# Side-chain swaps in a nanobody against a bacterial PqqD family protein

The target is a bacterial PqqD family protein, with the sequence: MSDNESGTPRAKWSRSQRFRLTPAGRDAGNSYRQDIVASRAEAGRKSFDEARGAWAARLALEPTDGLYLGELLEAPRTIQEIVAALDGCGPQRSDVRPAIERLVHVRMMELVEPPPAPPAPRWRW

The starting nanobody, numbered sequentially rather than by an antibody scheme, is: QVQLQESGGGLVQAGGSLRLSCAASGSISSIALMGWYRQAPGKQREFVAISDGELKAIAGSVKGRFTISRDNAKNTVYLQMNSLEPEDTAVYYCNVDGFGPEYWGQGTQVTVSA

Here is the predicted structure of the unmutated complex.
Amino acid sequence: MSDNESGTPRAKWSRSQRFRLTPAGRDAGNSYRQDIVASRAEAGRKSFDEARGAWAARLALEPTDGLYLGELLEAPRTIQEIVAALDGCGPQRSDVRPAIERLVHVRMMELVEPPPAPPAPRWRW
Amino acid sequence: QVQLQESGGGLVQAGGSLRLSCAASGSISSIALMGWYRQAPGKQREFVAISDGELKAIAGSVKGRFTISRDNAKNTVYLQMNSLEPEDTAVYYCNVDGFGPEYWGQGTQVTVSA
């Protein structure tokens, strides 16, 4: 039992930690793309906010989650890579880590295990 | 803050072809939608085509004549317009959407003479 959950779990992930979509996260990200593209082509076009709101409500996600899931459709990424990709796209830098934490918690994303570290050098004694 | 620069418009005879380009400056999401709308005089702006790089949607009125494509490395979307008709005469606007703020270009005139 870890009793230090009163604080924010701030340094659990290294700067190099990558994340990928689970199968559910991939399905959600693909459905976001499909729903948004379709909404742009429809007569009586829904606003972007309406379209992503409807998508999010159907999946019990937040409307901005489509952006985060979308960034991982092509490849696993670090939080810093996601921040850079979404700069100027609405989310603030400070919004990204909490959103990724939530998406991991609800099993839309998962950690990618880093490769094993090289063995430590053997000391002479 | 994304700025959009359209090019490639102009005057062409019916049956001709034009290729529109739109380059986005600034950072956009990899799932952003880039596309084209048009507005003829006295009409409302109407959808032409949009793409996220893999998925595409094209208005029925131009299907088979117009093709949308993207160069993701350059954040650039293209509209290849073939078999142009006078009814295609309009200002064509680049649009970037689907990730937060919506952005529009200033428009490029396409005029198709009979």

All structures and outcomes here are computed, and none is measured by experiment.

## Step 1: L33Y

Introduced into the binder, L33Y gives a predicted affinity below that of the parent, the best design so far. Binder Leu33, in CDR1, rests against target Ile36, Val37 and Arg40 along a helix. The variant has no reliable placement, so crowding by the larger ring is only a possible explanation.

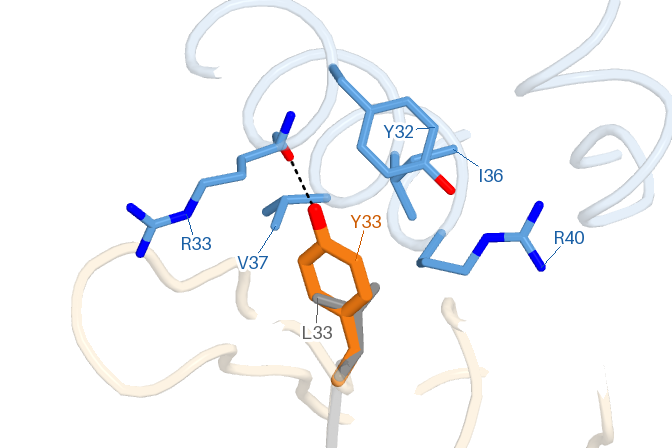
L33Y, with the old side chain in gray, the new one in orange, and target residues including Ile36, Val37 and Arg40 in blue. The close-ups each come from a single predicted structure, whose polar contacts are dashed; the description keeps to bonds found in a majority of the models.

## Step 2: A57V

In this model, A57V appears to leave the binder worse at binding the target. Binder Ala57, in CDR2, only grazes target Val37 and Ala41. With valine the binding geometry becomes uncertain, perhaps because a branched side chain needs more room.

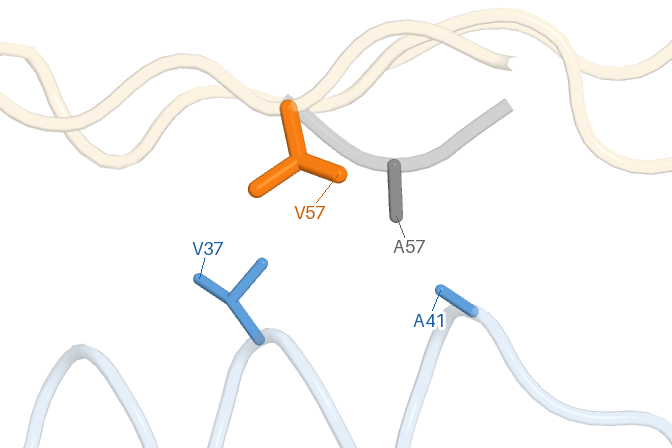
A57V with target Val37 and Ala41.

## Step 3: I31L/A57S

Carrying I31L/A57S, the binder is predicted to bind better than the parent, and both swaps are kept. In CDR1, Leu31 retains isoleucine's contacts with target Leu67 and Gly70 but loses target Tyr32. Binder Ser57 stays as marginal as alanine.

Elsewhere, binder Asp52 gains contact with target Val37, binder Ser29 loses its hydrogen bond to target Glu71, and binder Pro101 leaves target Cys89. These changes do not clearly explain the gain, and neither swap can be credited alone.

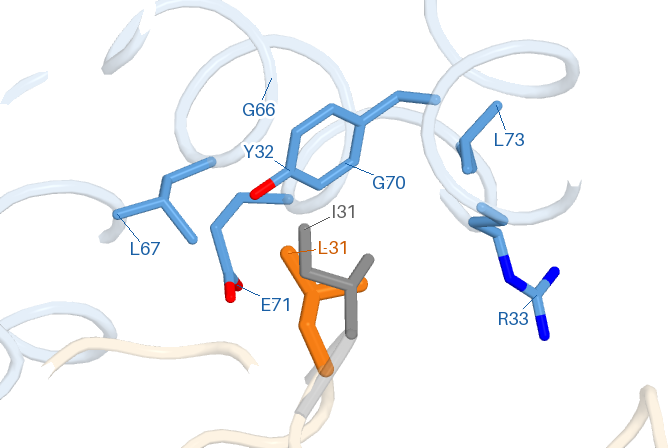
I31L with target Tyr32, Leu67, Gly70 and Glu71.

## Step 4: L55N

L55N compromises the predicted affinity, and the parent stands. Binder Leu55, in CDR2, lies against target Arg33, Gln34 and Val37, whereas asparagine keeps only Val37. Binder Leu33 also loses target Val37, and binder Tyr37 loses a hydrogen bond to the backbone of target Arg40. Reduced nonpolar coverage of this helix may outweigh gains elsewhere, such as binder Phe99 meeting target Phe48.

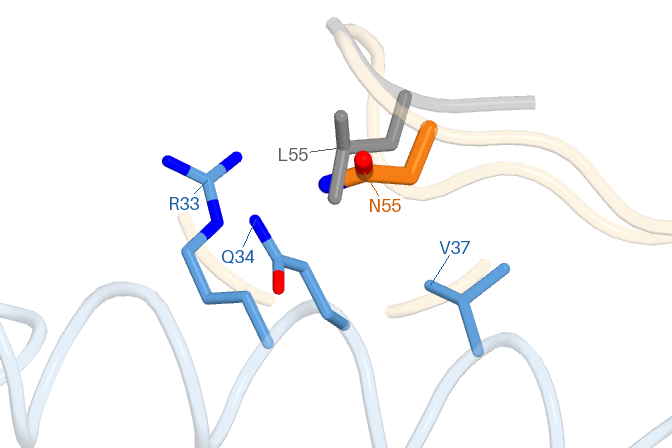
L55N with target Arg33, Gln34 and Val37.

## Step 5: P101H

In this model, P101H appears to weaken binding and is dropped. Binder Pro101, in CDR3, has no persistent contact with the target, and the histidine variant cannot be placed with confidence. The contacts do not explain the loss.

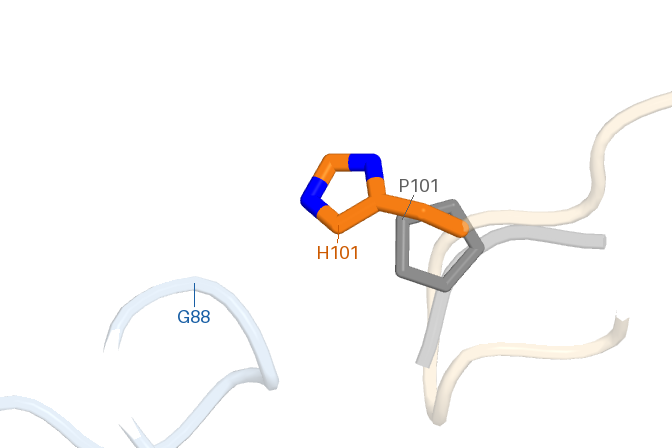
P101H with target Gly88.

## Step 6: S57W

Carrying S57W, the binder is greatly impaired in predicted binding. Binder Ser57 just brushes target Val37 and Ala41, and tryptophan yields no dependable complex. Together with A57V, this suggests that light contact here does not mean spare room.

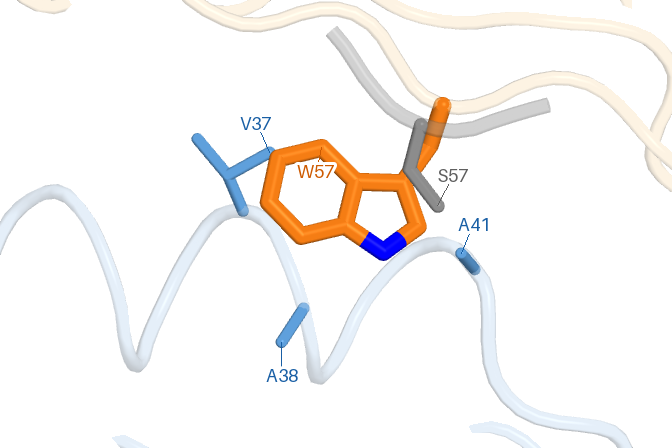
S57W with target Val37, Ala38 and Ala41.

## Step 7: G98Y

Introduced into the binder, G98Y lowers the predicted affinity. Binder Gly98, in CDR3, is in faint contact with target Tyr32, Phe48 and Leu67, while tyrosine settles against Cys89 in a target loop. Binder Phe99 gains target Phe48 and Leu67. However, binder Asp97 loses its salt bridge to target Arg45, and binder Tyr37 its bond to the target Arg40 backbone. The added packing may not repay these polar losses.

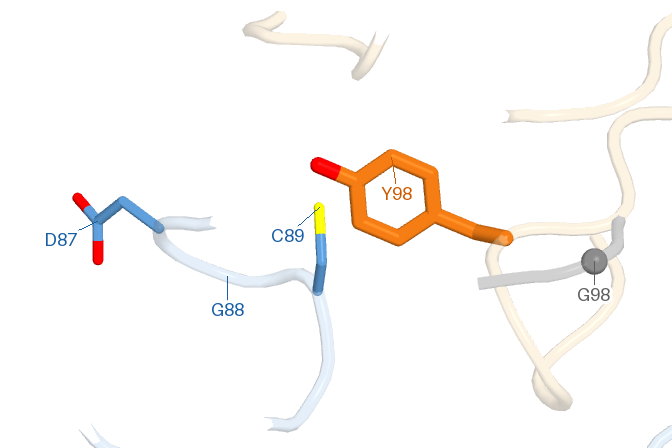
G98Y with target Asp87, Gly88 and Cys89, the parent laid onto the new pose.

## Step 8: D97R

In this model, D97R appears to leave the binder far worse at binding the target. Binder Asp97, in CDR3, forms salt bridges with target Arg40 and Arg45. The variant has no trustworthy pose, but reversing the charge probably turns that attraction into repulsion.

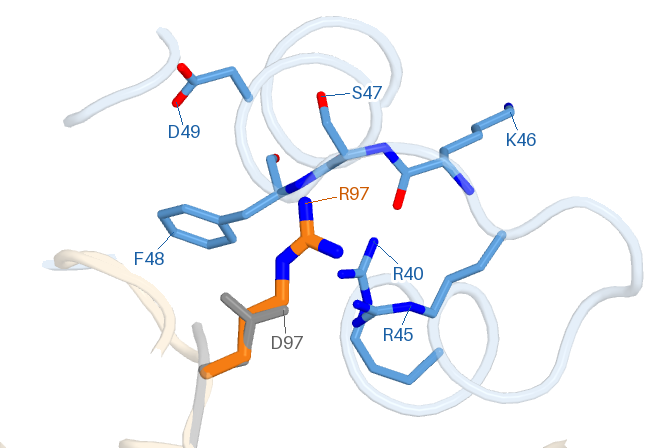
D97R with target Arg40, Arg45 and Phe48, the variant laid onto the parent's pose.

## Step 9: L33Q/G98A/E102Y

Carrying L33Q/G98A/E102Y, the binder falls far below the parent in predicted binding, and its placement is unresolved. Glutamine puts a polar group where binder Leu33 covers target Ile36 and Val37. Alanine adds a methyl group at the lightly engaged binder Gly98, and tyrosine removes the charge that pairs binder Glu102, in CDR3, with target Arg45. Lost packing and lost charge are both plausible causes.

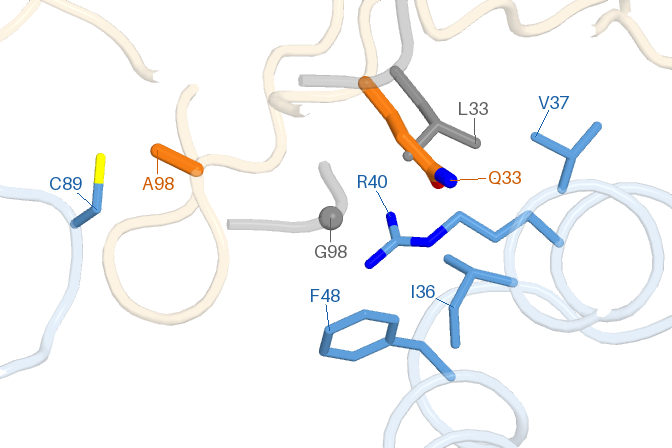
L33Q and G98A with target Ile36, Val37, Arg40, Phe48 and Cys89.

## Step 10: L31W/L55N/G98L

L31W/L55N/G98L improves the predicted affinity, and this variant becomes the parent. Binder Trp31 keeps leucine's contacts with target Leu67 and Gly70, extends to Tyr32 and Arg33, and hydrogen-bonds to Glu71. Its indole suits a site that offers both a broad packing surface and an acceptor.

Binder Asn55 holds target Gln34 and Val37 but gives up Arg33, and binder Leu98 only skims target Cys89. Binder Asp52 adds a backbone hydrogen bond with target Arg33, and binder Phe99 reaches target Leu67. Since L55N alone is unfavorable on the same parent, Trp31 is a plausible source of the gain, although no variant isolates it.

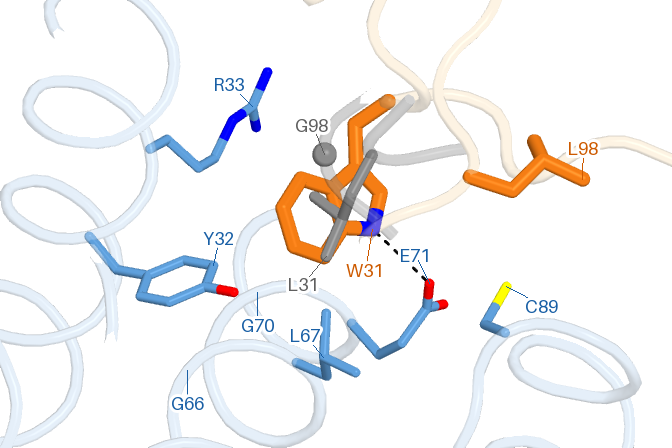
L31W and G98L with target Tyr32, Arg33, Leu67, Gly70, Glu71 and Cys89.

## Step 11: L98V/F99V

In this model, L98V/F99V appears to weaken binding sharply. Binder Val98 sits more firmly against target Cys89 than leucine does. Binder Phe99, however, spans target Phe48, Leu67 and Cys89, whereas Val99 keeps only Leu67 and picks up target Arg52. Binder Asp52 also loses its backbone bond with target Arg33. Valine may be too small to replace the ring, though the two swaps cannot be separated.

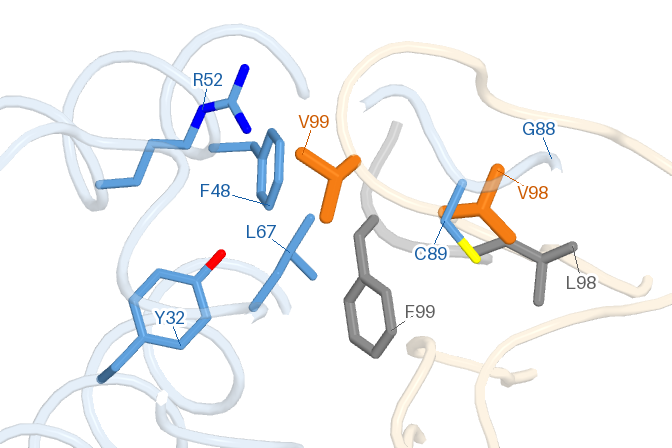
L98V and F99V with target Phe48, Arg52, Leu67 and Cys89.

## Step 12: W31F/N55D/P101F

Carrying W31F/N55D/P101F, the binder is severely impaired in predicted binding and finds no convincing orientation. Phenylalanine cannot donate the hydrogen bond that binder Trp31 gives target Glu71. Aspartate places a charge where binder Asn55 meets target Gln34 and Val37, and binder Phe101 adds bulk where proline grazes target Gly88 and Cys89. Any of these could contribute.

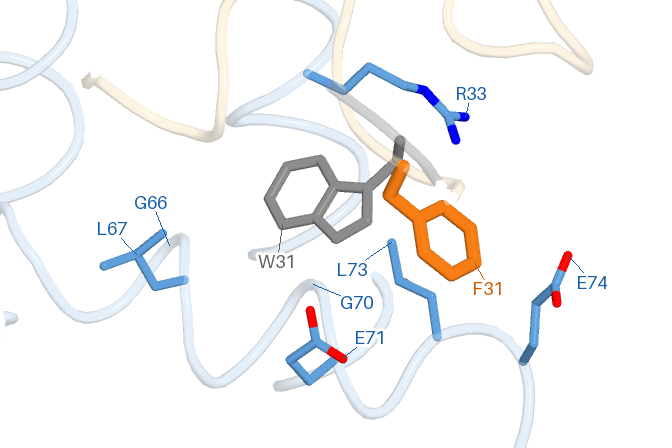
W31F with target Arg33, Leu67, Gly70 and Glu71.

## Step 13: E54A/K56G

Introduced into the binder, E54A/K56G greatly reduces the predicted affinity. Before and after, these CDR2 positions make only slight contact, 54 with target Arg33 and 56 with target Val37. Their neighbors change more: binder Asp52 loses its backbone bond with target Arg33, and binder Asn55 loses target Gln34. Glycine may loosen the loop, or removing an acid near target Arg33 may weaken attraction.

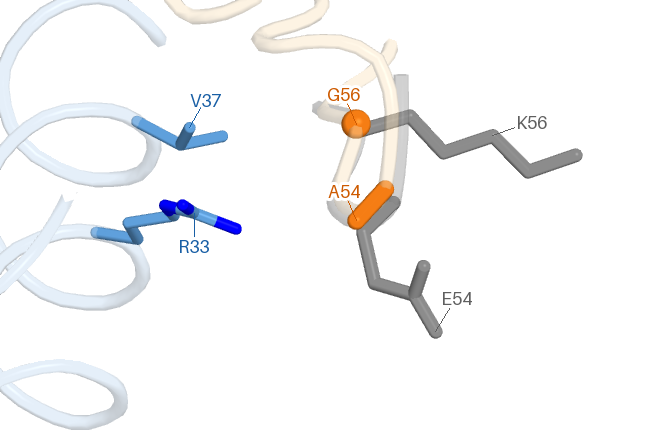
E54A and K56G with target Arg33 and Val37.

## Step 14: W31Y/D52Y/L98I

In this model, W31Y/D52Y/L98I appears to leave the binder much worse at binding the target. Binder Tyr31 hydrogen-bonds to target Glu74 instead of Glu71 and gives up tryptophan's contacts with target Tyr32, Leu67 and Gly70. In CDR2, Tyr52 lies against target Tyr32, Arg33 and Val37 but lacks aspartate's salt bridge and backbone bond with Arg33. Binder Ile98 remains peripheral, near target Gly88 and Cys89. The changes at 31 and 52 both offer likely explanations.

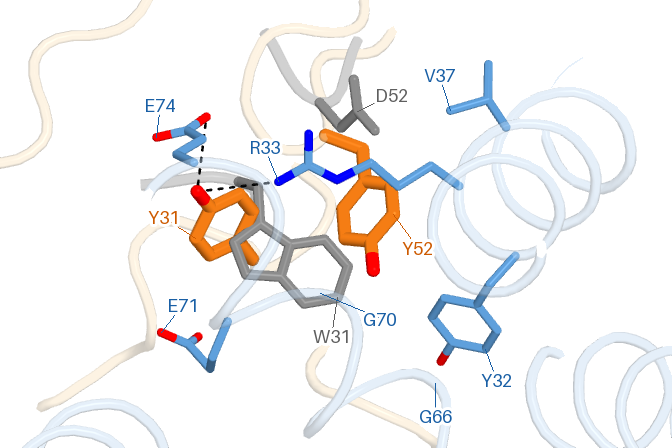
W31Y and D52Y with target Tyr32, Arg33, Val37, Glu71 and Glu74.

## Step 15: P101H

Carrying P101H, the binder is improved in predicted binding, and the swap is kept. Like proline, binder His101 only brushes target Gly88 and Cys89. Binder Leu33 regains target Val37 and binder Glu54 closes on target Arg33, while binder Ser29 loses its hydrogen bond to target Glu71. The benefit may therefore be indirect. The same swap is unfavorable in step 5, before L31W/L55N/G98L, so its effect seems to depend on the surrounding sequence.

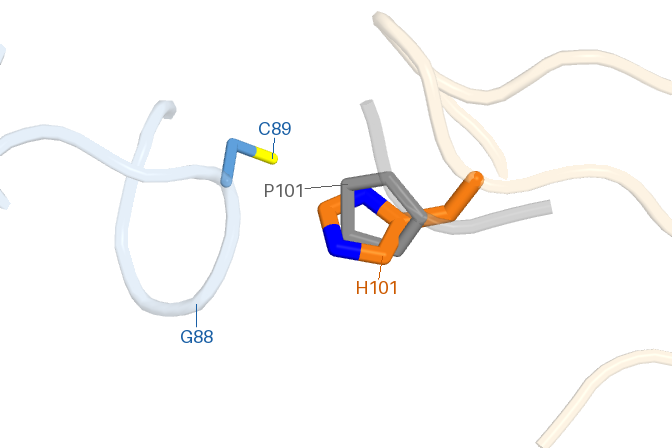
P101H with target Gly88 and Cys89.

## Step 16: D52F

D52F severely compromises the predicted affinity and is dropped. Binder Phe52 contacts target Tyr32, Arg33, Ile36 and Val37 but forfeits aspartate's salt bridge and backbone bond with Arg33. The binder shifts: its Trp31 leaves target Tyr32, and its Leu33 trades target Val37 and Arg40 for Phe48. This single swap suggests that aromatic packing cannot replace the small acid paired with target Arg33.

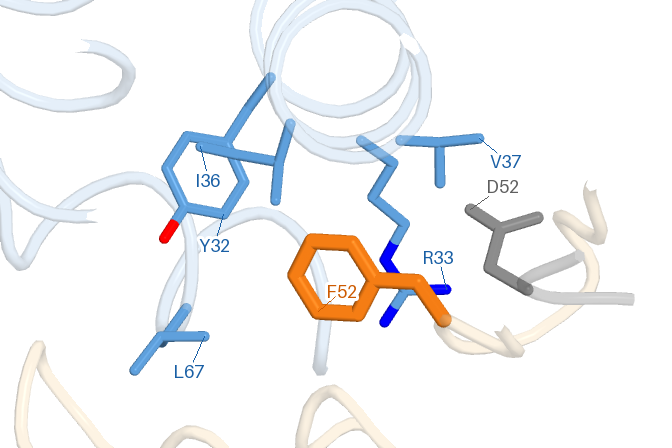
D52F with target Tyr32, Arg33, Ile36 and Val37.

## The final design

The best design comes from step 15 and differs from the start by I31W/L55N/A57S/G98L/P101H. It is predicted to bind far better than the start, with moderate confidence in the modelled interface.

Its sequence is: QVQLQESGGGLVQAGGSLRLSCAASGSISSWALMGWYRQAPGKQREFVAISDGENKSIAGSVKGRFTISRDNAKNTVYLQMNSLEPEDTAVYYCNVDLFGHEYWGQGTQVTVSA

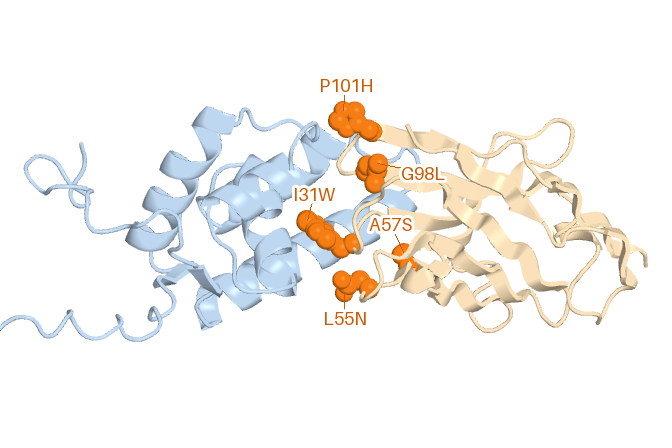
The final complex, with the target in pale blue, the binder in pale orange and the side chains that differ from the start as orange spheres.

## What the predictions favor

The predictions favor nonpolar packing on the target's helices, combined with acids facing its arginines. Binder position 31 appears to suit a broad ring that covers target Tyr32, Arg33, Leu67 and Gly70 while donating a hydrogen bond to Glu71. Binder Leu33 supplies aliphatic packing on target Val37 and Arg40, and Phe99 supplies a ring across target Phe48, Leu67 and Cys89. The preferences for Trp31 and Phe99 rest on combined swaps.

Binder Asp52 pairs with target Arg33, with binder Glu54 alongside, and binder Glu102 pairs with target Arg45. In the unvaried contacts, binder Phe47 and Ile50 rest on target Arg40, and binder Tyr37 hydrogen-bonds to target Arg45. Binder position 57 seems to need a small residue, and His101 helps only in the later parent.

The predictions disfavor aromatic rings at binder position 52, tyrosine at 33 or 98, valine or tryptophan at 57, and trimming 54 and 56 together. They also disfavor a positive charge at binder position 97, even though Asp97's salt bridges are not among the final design's steady contacts.